Nanobody edits against the C-terminal Zn-finger domain of DNA topoisomerase I

The target is the C-terminal Zn-finger domain of DNA topoisomerase I from Vibrionaceae.

Target sequence: MFIGCESYPECHYIAHMDEEQPQKQIACPACSKGNLVERKSRYGKVFHACDSYPKCDFALNTEPVEGECQECGFKLLTKKKSGLVCADRKCQAVQK

Starting nanobody, numbered sequentially along the chain: EVQLVESGGGLVQAGGSLRLFCAASGFTISYYDMAWLRQAPGKRREWVALIDDDGDTYYADSVKDRFTISRDNAKNTVSLQMNSLKPEDTAIYFCARDWVPRVDLWGQGTQVTVSS

The predicted pose of the binder on its target:
Amino acid sequence: MFIGCESYPECHYIAHMDEEQPQKQIACPACSKGNLVERKSRYGKVFHACDSYPKCDFALNTEPVEGECQECGFKLLTKKKSGLVCADRKCQAVQK
Amino acid sequence: EVQLVESGGGLVQAGGSLRLFCAASGFTISYYDMAWLRQAPGKRREWVALIDDDGDTYYADSVKDRFTISRDNAKNTVSLQMNSLKPEDTAIYFCARDWVPRVDLWGQGTQVTVSS
């Protein structure tokens, strides 16, 4: 097990580089011990990941939004062009 | 069943063009980032291109300005237009469903061979 799986292009983790943008304090919905932080992938796309990686590998490729999924109760949503969506990979229900 | 199926590979002369296609079944690609990766013989898979669910595109430096990734959510397909092909582009090309922190679904791949 290794941190920063940069040798494997299928893994988005690279050395973290801080952004100039402000970063919200959103608790990780998967482990509740970490917080979500912005990271840039090796190809420059921003994603949001639990700062307890590798112990927790929760991540989102879109903006996290605090809230609770109406369908499954998961305690994080994410903003997509289609609207607010459940941030749980297993659900992904679009919210009203 | 959930799967990705690539097509459009083949043999092409250096400087030529080829268009790859990826058909998804069992799920709707509209929620996902979609990507192409490739693997040359004896090498590890490398990143080629990604198109996110909002339509923004990202490319490896080695293919930038030569390759174009696109998606058609209505047809549930992803494409890779490859221009100005070089022998070093020879590889098996894989369509992938990307869900950070890693790819979570792969196709079987389609062979692209670029002769000099």

All structures and binding changes here are computed predictions, not measurements.

Trial 1 applies Y31L/Y58N/R102G to the starting binder. Y31 in CDR1 grazes target K80 and Q92, Y58 in CDR2 rests on target K45, and R102 in CDR3 forms a salt bridge with target D57. The modeled complex suggests that these edits greatly loosen binding. The variant cannot be placed reliably; lost aromatic packing, lost charge pairing or both may be responsible.

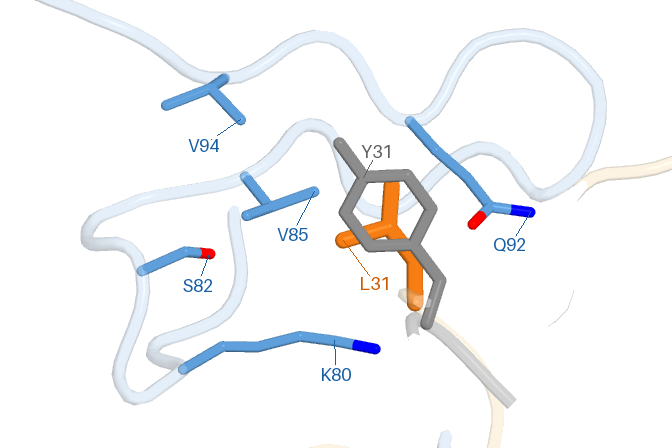
Y31L near target K80 and Q92, with the old side chain gray, the new one orange and target residues blue. These views use one predicted model apiece and draw its polar contacts as dashes; some don't hold up in repeat predictions, and the text doesn't count them.

Trial 2 is D52G/P101S/R102Y. D52 in CDR2 pairs with target K45, and R102 with target D57. P101 in CDR3 lies against target Y13 and shares a backbone hydrogen bond with target H12. Under these edits, predicted binding is worse. No dependable pose emerges, but removing both charges is a plausible cause.

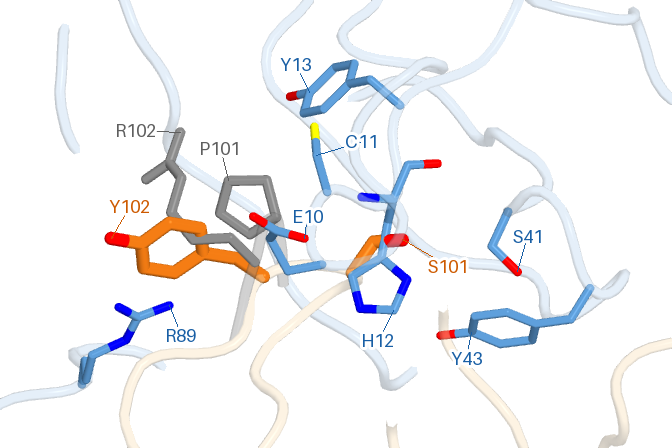
P101S and R102Y laid onto the earlier pose, near target H12 and Y13.

Trial 3 is Y31I/D53H/D104I. Y31 brushes target K80 and Q92, D53 in CDR2 salt-bridges to that same lysine, and D104 in CDR3 has no steady partner. With these edits, the modeled complex seems more loosely bound. Its geometry is uncertain, though histidine presumably complements the lysine less well than aspartate does.

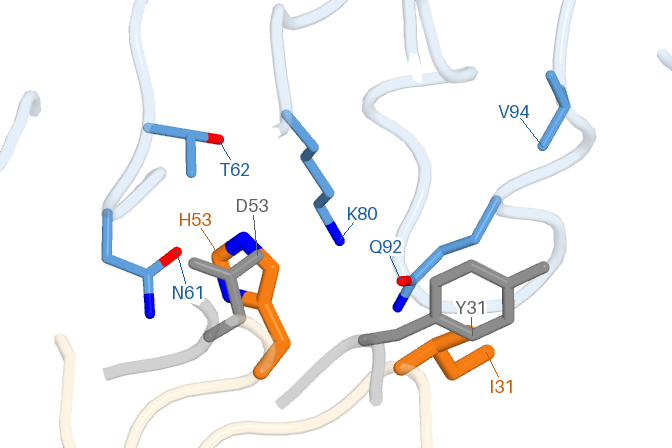
D53H and Y31I near target N61, K80 and Q92.

Trial 4, L50S/Y58L, changes the CDR2 residues that lean on target Y43 and K45, respectively. The predicted affinity trails that of the running best by a wide margin. There is no trustworthy pose to inspect, but the smaller side chains may leave this patch poorly covered.

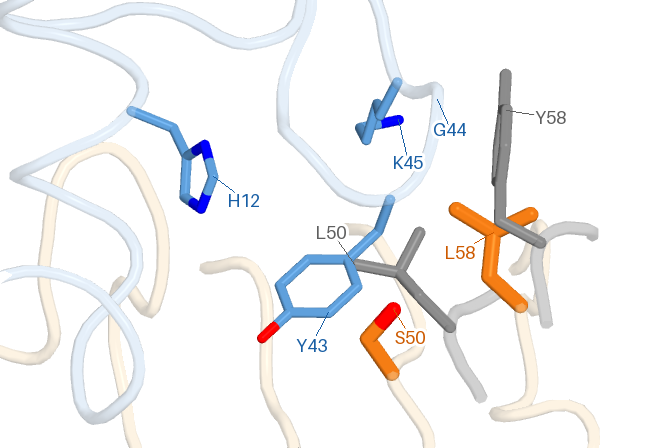
Y58L and L50S near target Y43, G44 and K45.

Trial 5 is Y32L/D54G. Y32 in CDR1 skims target Q92, while D54 in CDR2 packs against target K81 and hydrogen-bonds to it through the binder backbone. The variant is predicted to be neither stronger nor weaker, and is not kept. L32 only grazes target N61 and G54 target K81, but binder D33 gains packing on N61, which may compensate.

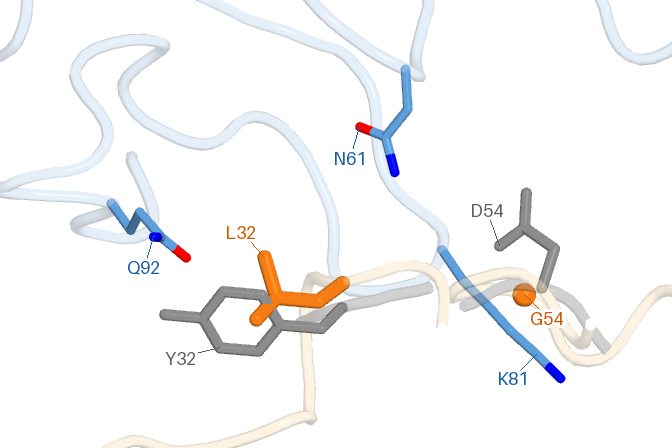
D54G and Y32L near target N61, K81 and Q92.

Trial 6 is D52E/W99M. D52 pairs with target K45, and W99 in CDR3 lies against target R89. The binder's predicted hold is essentially unchanged, and the starting design remains the running best. In a different pose, E52 pairs with target K80 and M99 has no steady contact. The longer acid may offset the losses by finding another lysine.

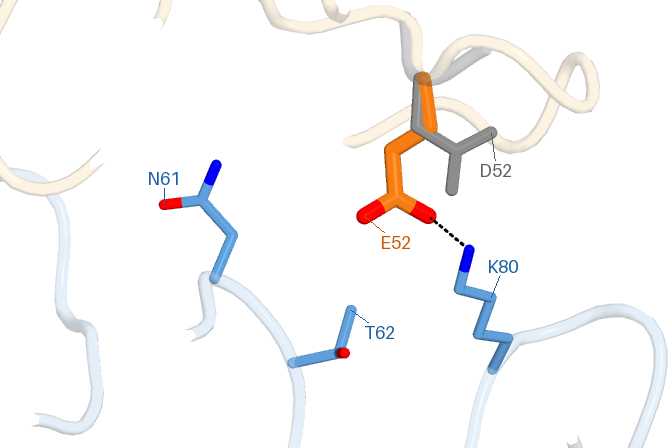
D52E near target N61, T62 and K80, with the old binder laid onto the new pose.

Trial 7, W99Y/R102N, replaces the ring on target R89 and the partner of target D57. Modeling suggests that this loosens binding versus the running best. Y99 still packs against R89, whereas N102 merely brushes target C5 and C11, making the lost salt bridge the likelier cause.

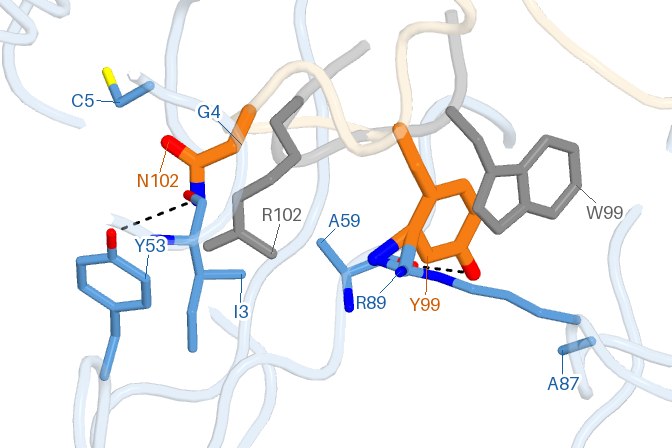
R102N and W99Y near target C5, Y53 and R89.

Trial 8 is Y31N/D54E/D98E. Y31 lightly touches target K80 and Q92, D54 engages target K81, and D98 in CDR3 hydrogen-bonds to target H12. Under these edits, predicted binding is better, and all three are carried forward. N31 hydrogen-bonds to Q92 and E54 to the K81 backbone, while E98 hardly reaches H12. Binder D53 gains a hydrogen bond to target N61, and W99 gains one to the target A59 backbone along with packing on Q92. These gains may outweigh the contacts binder V100 loses with target H12 and R89, but no single edit can be credited.

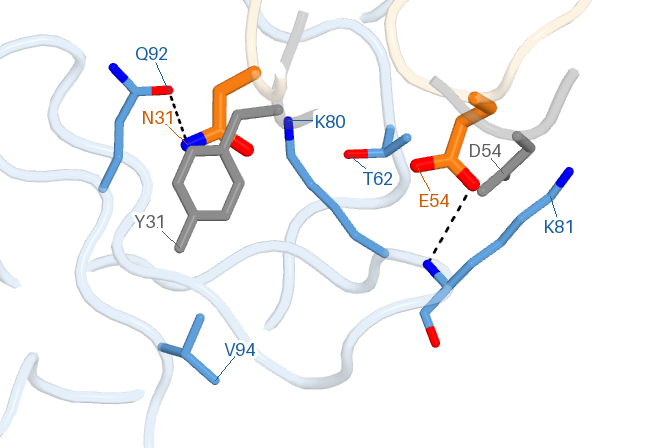
D54E and Y31N near target K80, K81 and Q92.

Trial 9 is V100L/P101M in CDR3. V100 nestles among target F47, A59, L60 and N61, and P101 against target C11, Y13, F47 and Y53. With these edits, the modeled complex seems more loosely bound. L100 keeps only A59, M101 extends toward target S41 and K45, and binder W99 and D104 lose contacts. The larger side chains probably keep the loop from seating closely.

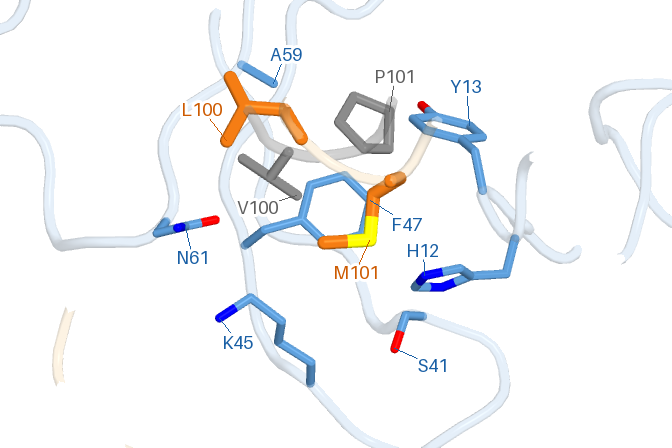
P101M and V100L near target Y13, F47 and A59.

Trial 10 is W99D alone. W99 packs against target R89 and Q92 and hydrogen-bonds to the target A59 backbone. The expected affinity falls short of the running best. D99 forms a salt bridge with R89, but binder D104 loses its own bridge to that arginine, and binder D53 its bond to target N61. The new acid apparently displaces an existing partner while giving up the ring's packing.

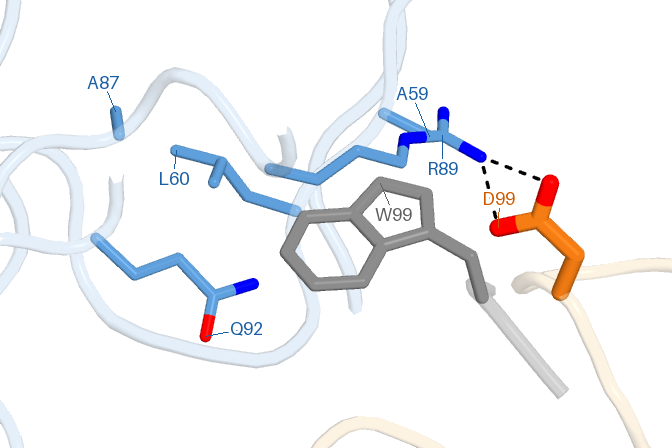
W99D near target A59, R89 and Q92.

Trial 11, W99D/V100P, replaces the same tryptophan and the valine seated on target F47, A59, L60 and N61. This variant is predicted to be the weaker binder. D99 again takes target R89 from binder D104, and P100 keeps only A59 and N61. New CDR1 contacts with R89 seem insufficient to replace the lost packing.

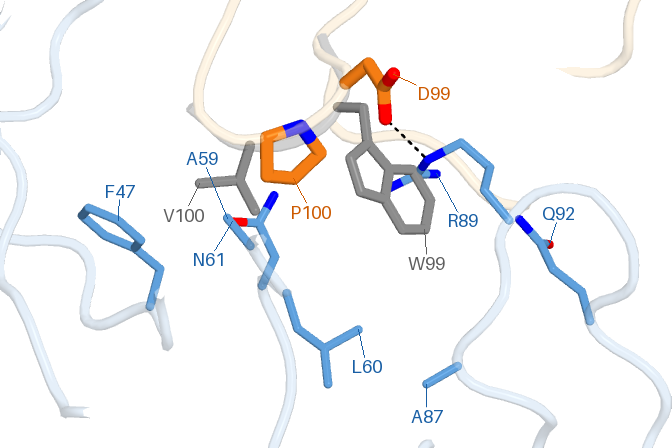
V100P and W99D near target F47, A59, N61 and R89.

Trial 12 is E98T/D104H. E98 grazes target H12, and D104 pairs with target R89. The modeled hold is about the same, and the edits are not kept. T98 has no steady partner and H104 scarcely meets R89. In the shifted pose, binder Y32 packs against R89 and W99 against target N61, perhaps balancing the lost bridge and reduced V100 packing.

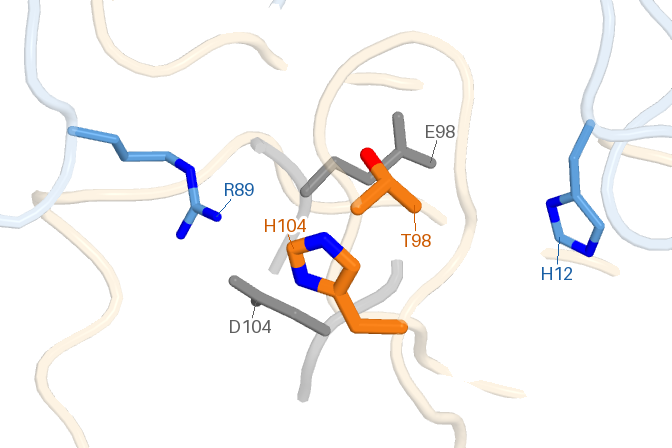
D104H and E98T near target H12 and R89.

Trial 13 is N31Y/E54D/R102Y. N31 bonds to target Q92 and E54 to the target K81 backbone; R102 now touches target C11 and hydrogen-bonds to target Y53. The modeled complex suggests looser binding than the running best. The pose shifts: Y31 meets Q92 without a hydrogen bond, Y102 only packs on target I14 and Y53, and D54 keeps the K81 bond. Lost hydrogen bonds, including those from binder D53 and W99, may explain the decline.

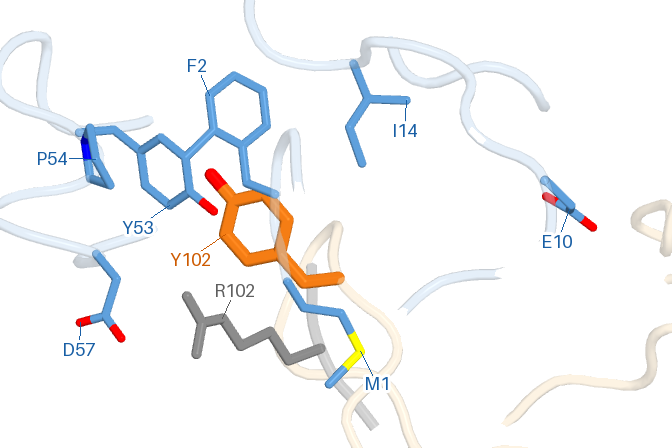
R102Y near target I14, Y53 and D57.

Trial 14 is D53E/Y58E/E98L. D53 engages target N61 and K80, Y58 covers target Y43 and K45, and E98 skims target H12. Under these edits, predicted binding is far worse. No reliable pose shows why, but every large drop so far includes a Y58 replacement, which points to its ring.

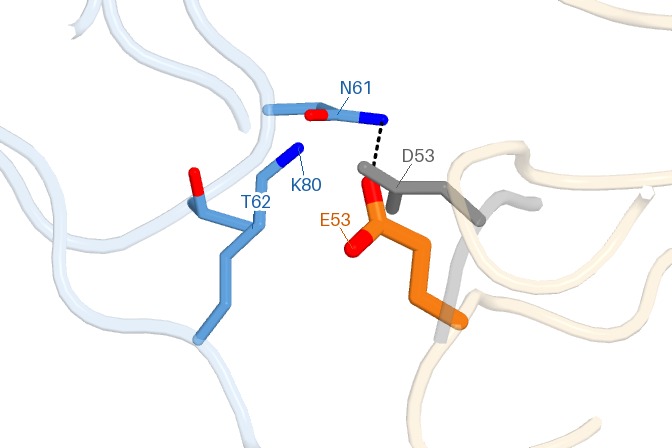
D53E near target N61, T62 and K80.

Trial 15 is E54D/W99D/V100I. E54 holds target K81, W99 covers target R89 and Q92, and V100 sits on target F47, A59, L60 and N61. The predicted complex seems more loosely bound. D54 preserves the K81 bond, but I100 keeps only F47 and A59, and D99 again displaces binder D104 from R89. W99D, unfavorable by itself, could account for the result.

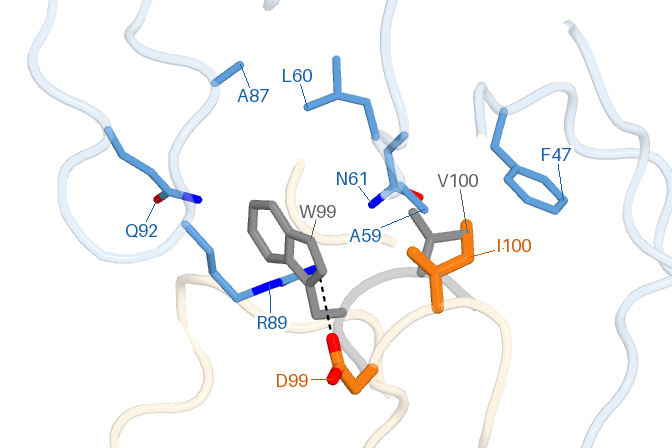
V100I and W99D near target F47, A59 and R89.

Trial 16 is D104H alone, replacing the acid paired with target R89. Its computed affinity trails that of the running best. H104 barely reaches R89, the pose shifts, and binder D53 loses its bond to target N61. The salt bridge appears useful, although trial 12 suggests that its loss can be offset when E98T is also present.

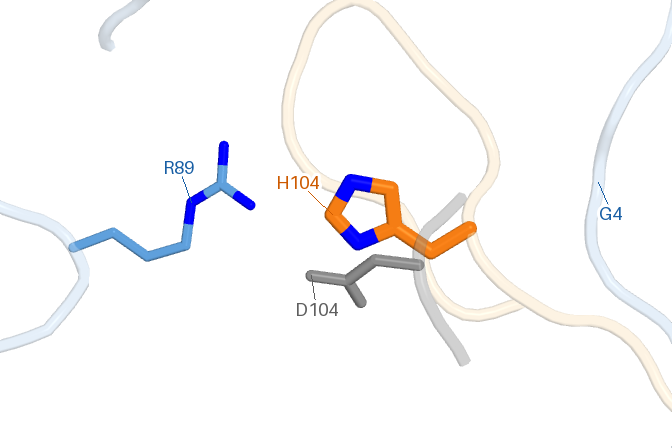
D104H near target G4 and R89.

Trial 17 is P101A. P101 contacts target C11, Y13, F47 and Y53 and shares a backbone hydrogen bond with target H12. The variant is predicted to be the stronger binder and becomes the running best. A101 keeps the H12 bond and the Y13 and F47 packing, while binder D53 and W99 lose hydrogen bonds. The contacts do not explain the gain; removing proline's rigid ring might ease strain in the loop.

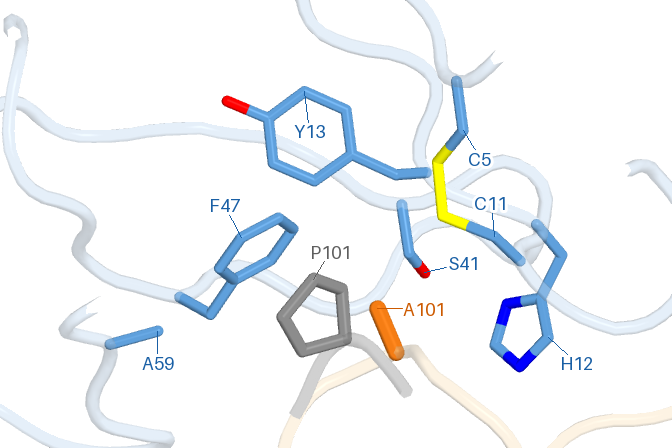
P101A near target H12, Y13 and F47.

Trial 18 is N31H/E98L. In the running best, N31 only packs against target Q92, and E98 hydrogen-bonds to target H12. With these edits, the binder's predicted hold tightens, and both are kept. The pose shifts, H31 hydrogen-bonds to Q92, and L98 has no steady contact. The restored bond may help, as may removing an acid near the interface, but neither edit is tested alone.

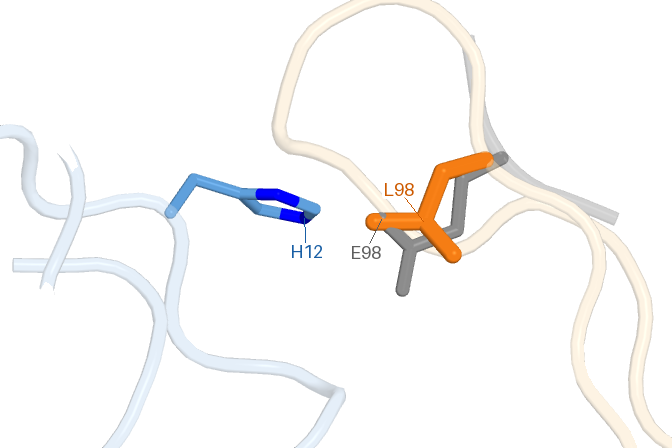
E98L near target H12.

The overall best carries Y31H/D54E/D98L/P101A and is predicted, with a confidently modeled interface, to bind far better than the start.

Final sequence: EVQLVESGGGLVQAGGSLRLFCAASGFTISHYDMAWLRQAPGKRREWVALIDDEGDTYYADSVKDRFTISRDNAKNTVSLQMNSLKPEDTAIYFCARLWVARVDLWGQGTQVTVSS

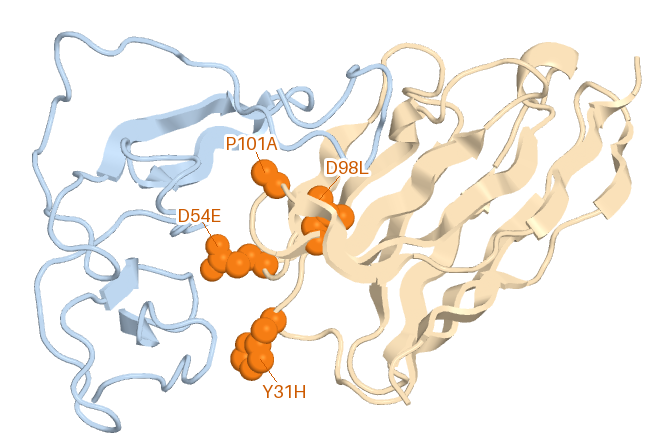
The final complex, with the target pale blue, the binder pale orange and side chains that differ from the start as orange spheres.

The predictions favor a binder with an acidic CDR2 facing the target's lysines: D52 at K45, D53 at K80, and E54 and D56 at K81. Beside these, binder W47, L50 and Y58 supply large nonpolar surfaces against target Y43, with Y58 also covering target G44 and K45. In CDR1, they favor a hydrogen-bonding histidine or asparagine at 31 for target Q92, with D33 bonding to target N61.

In CDR3, the favored arrangement is W99 on target R89 and Q92, a compact valine at 100 among target F47, A59, L60 and N61, and a small alanine at 101 against target F2 and F47. Binder R102 pairs with target D57 and binder D104 with target R89, while position 98 needs no direct contact. The predictions disfavor aspartate at 99 and histidine alone at 104. They also argue against replacing Y58 or R102 or enlarging 100 and 101, though that evidence comes only from combined edits.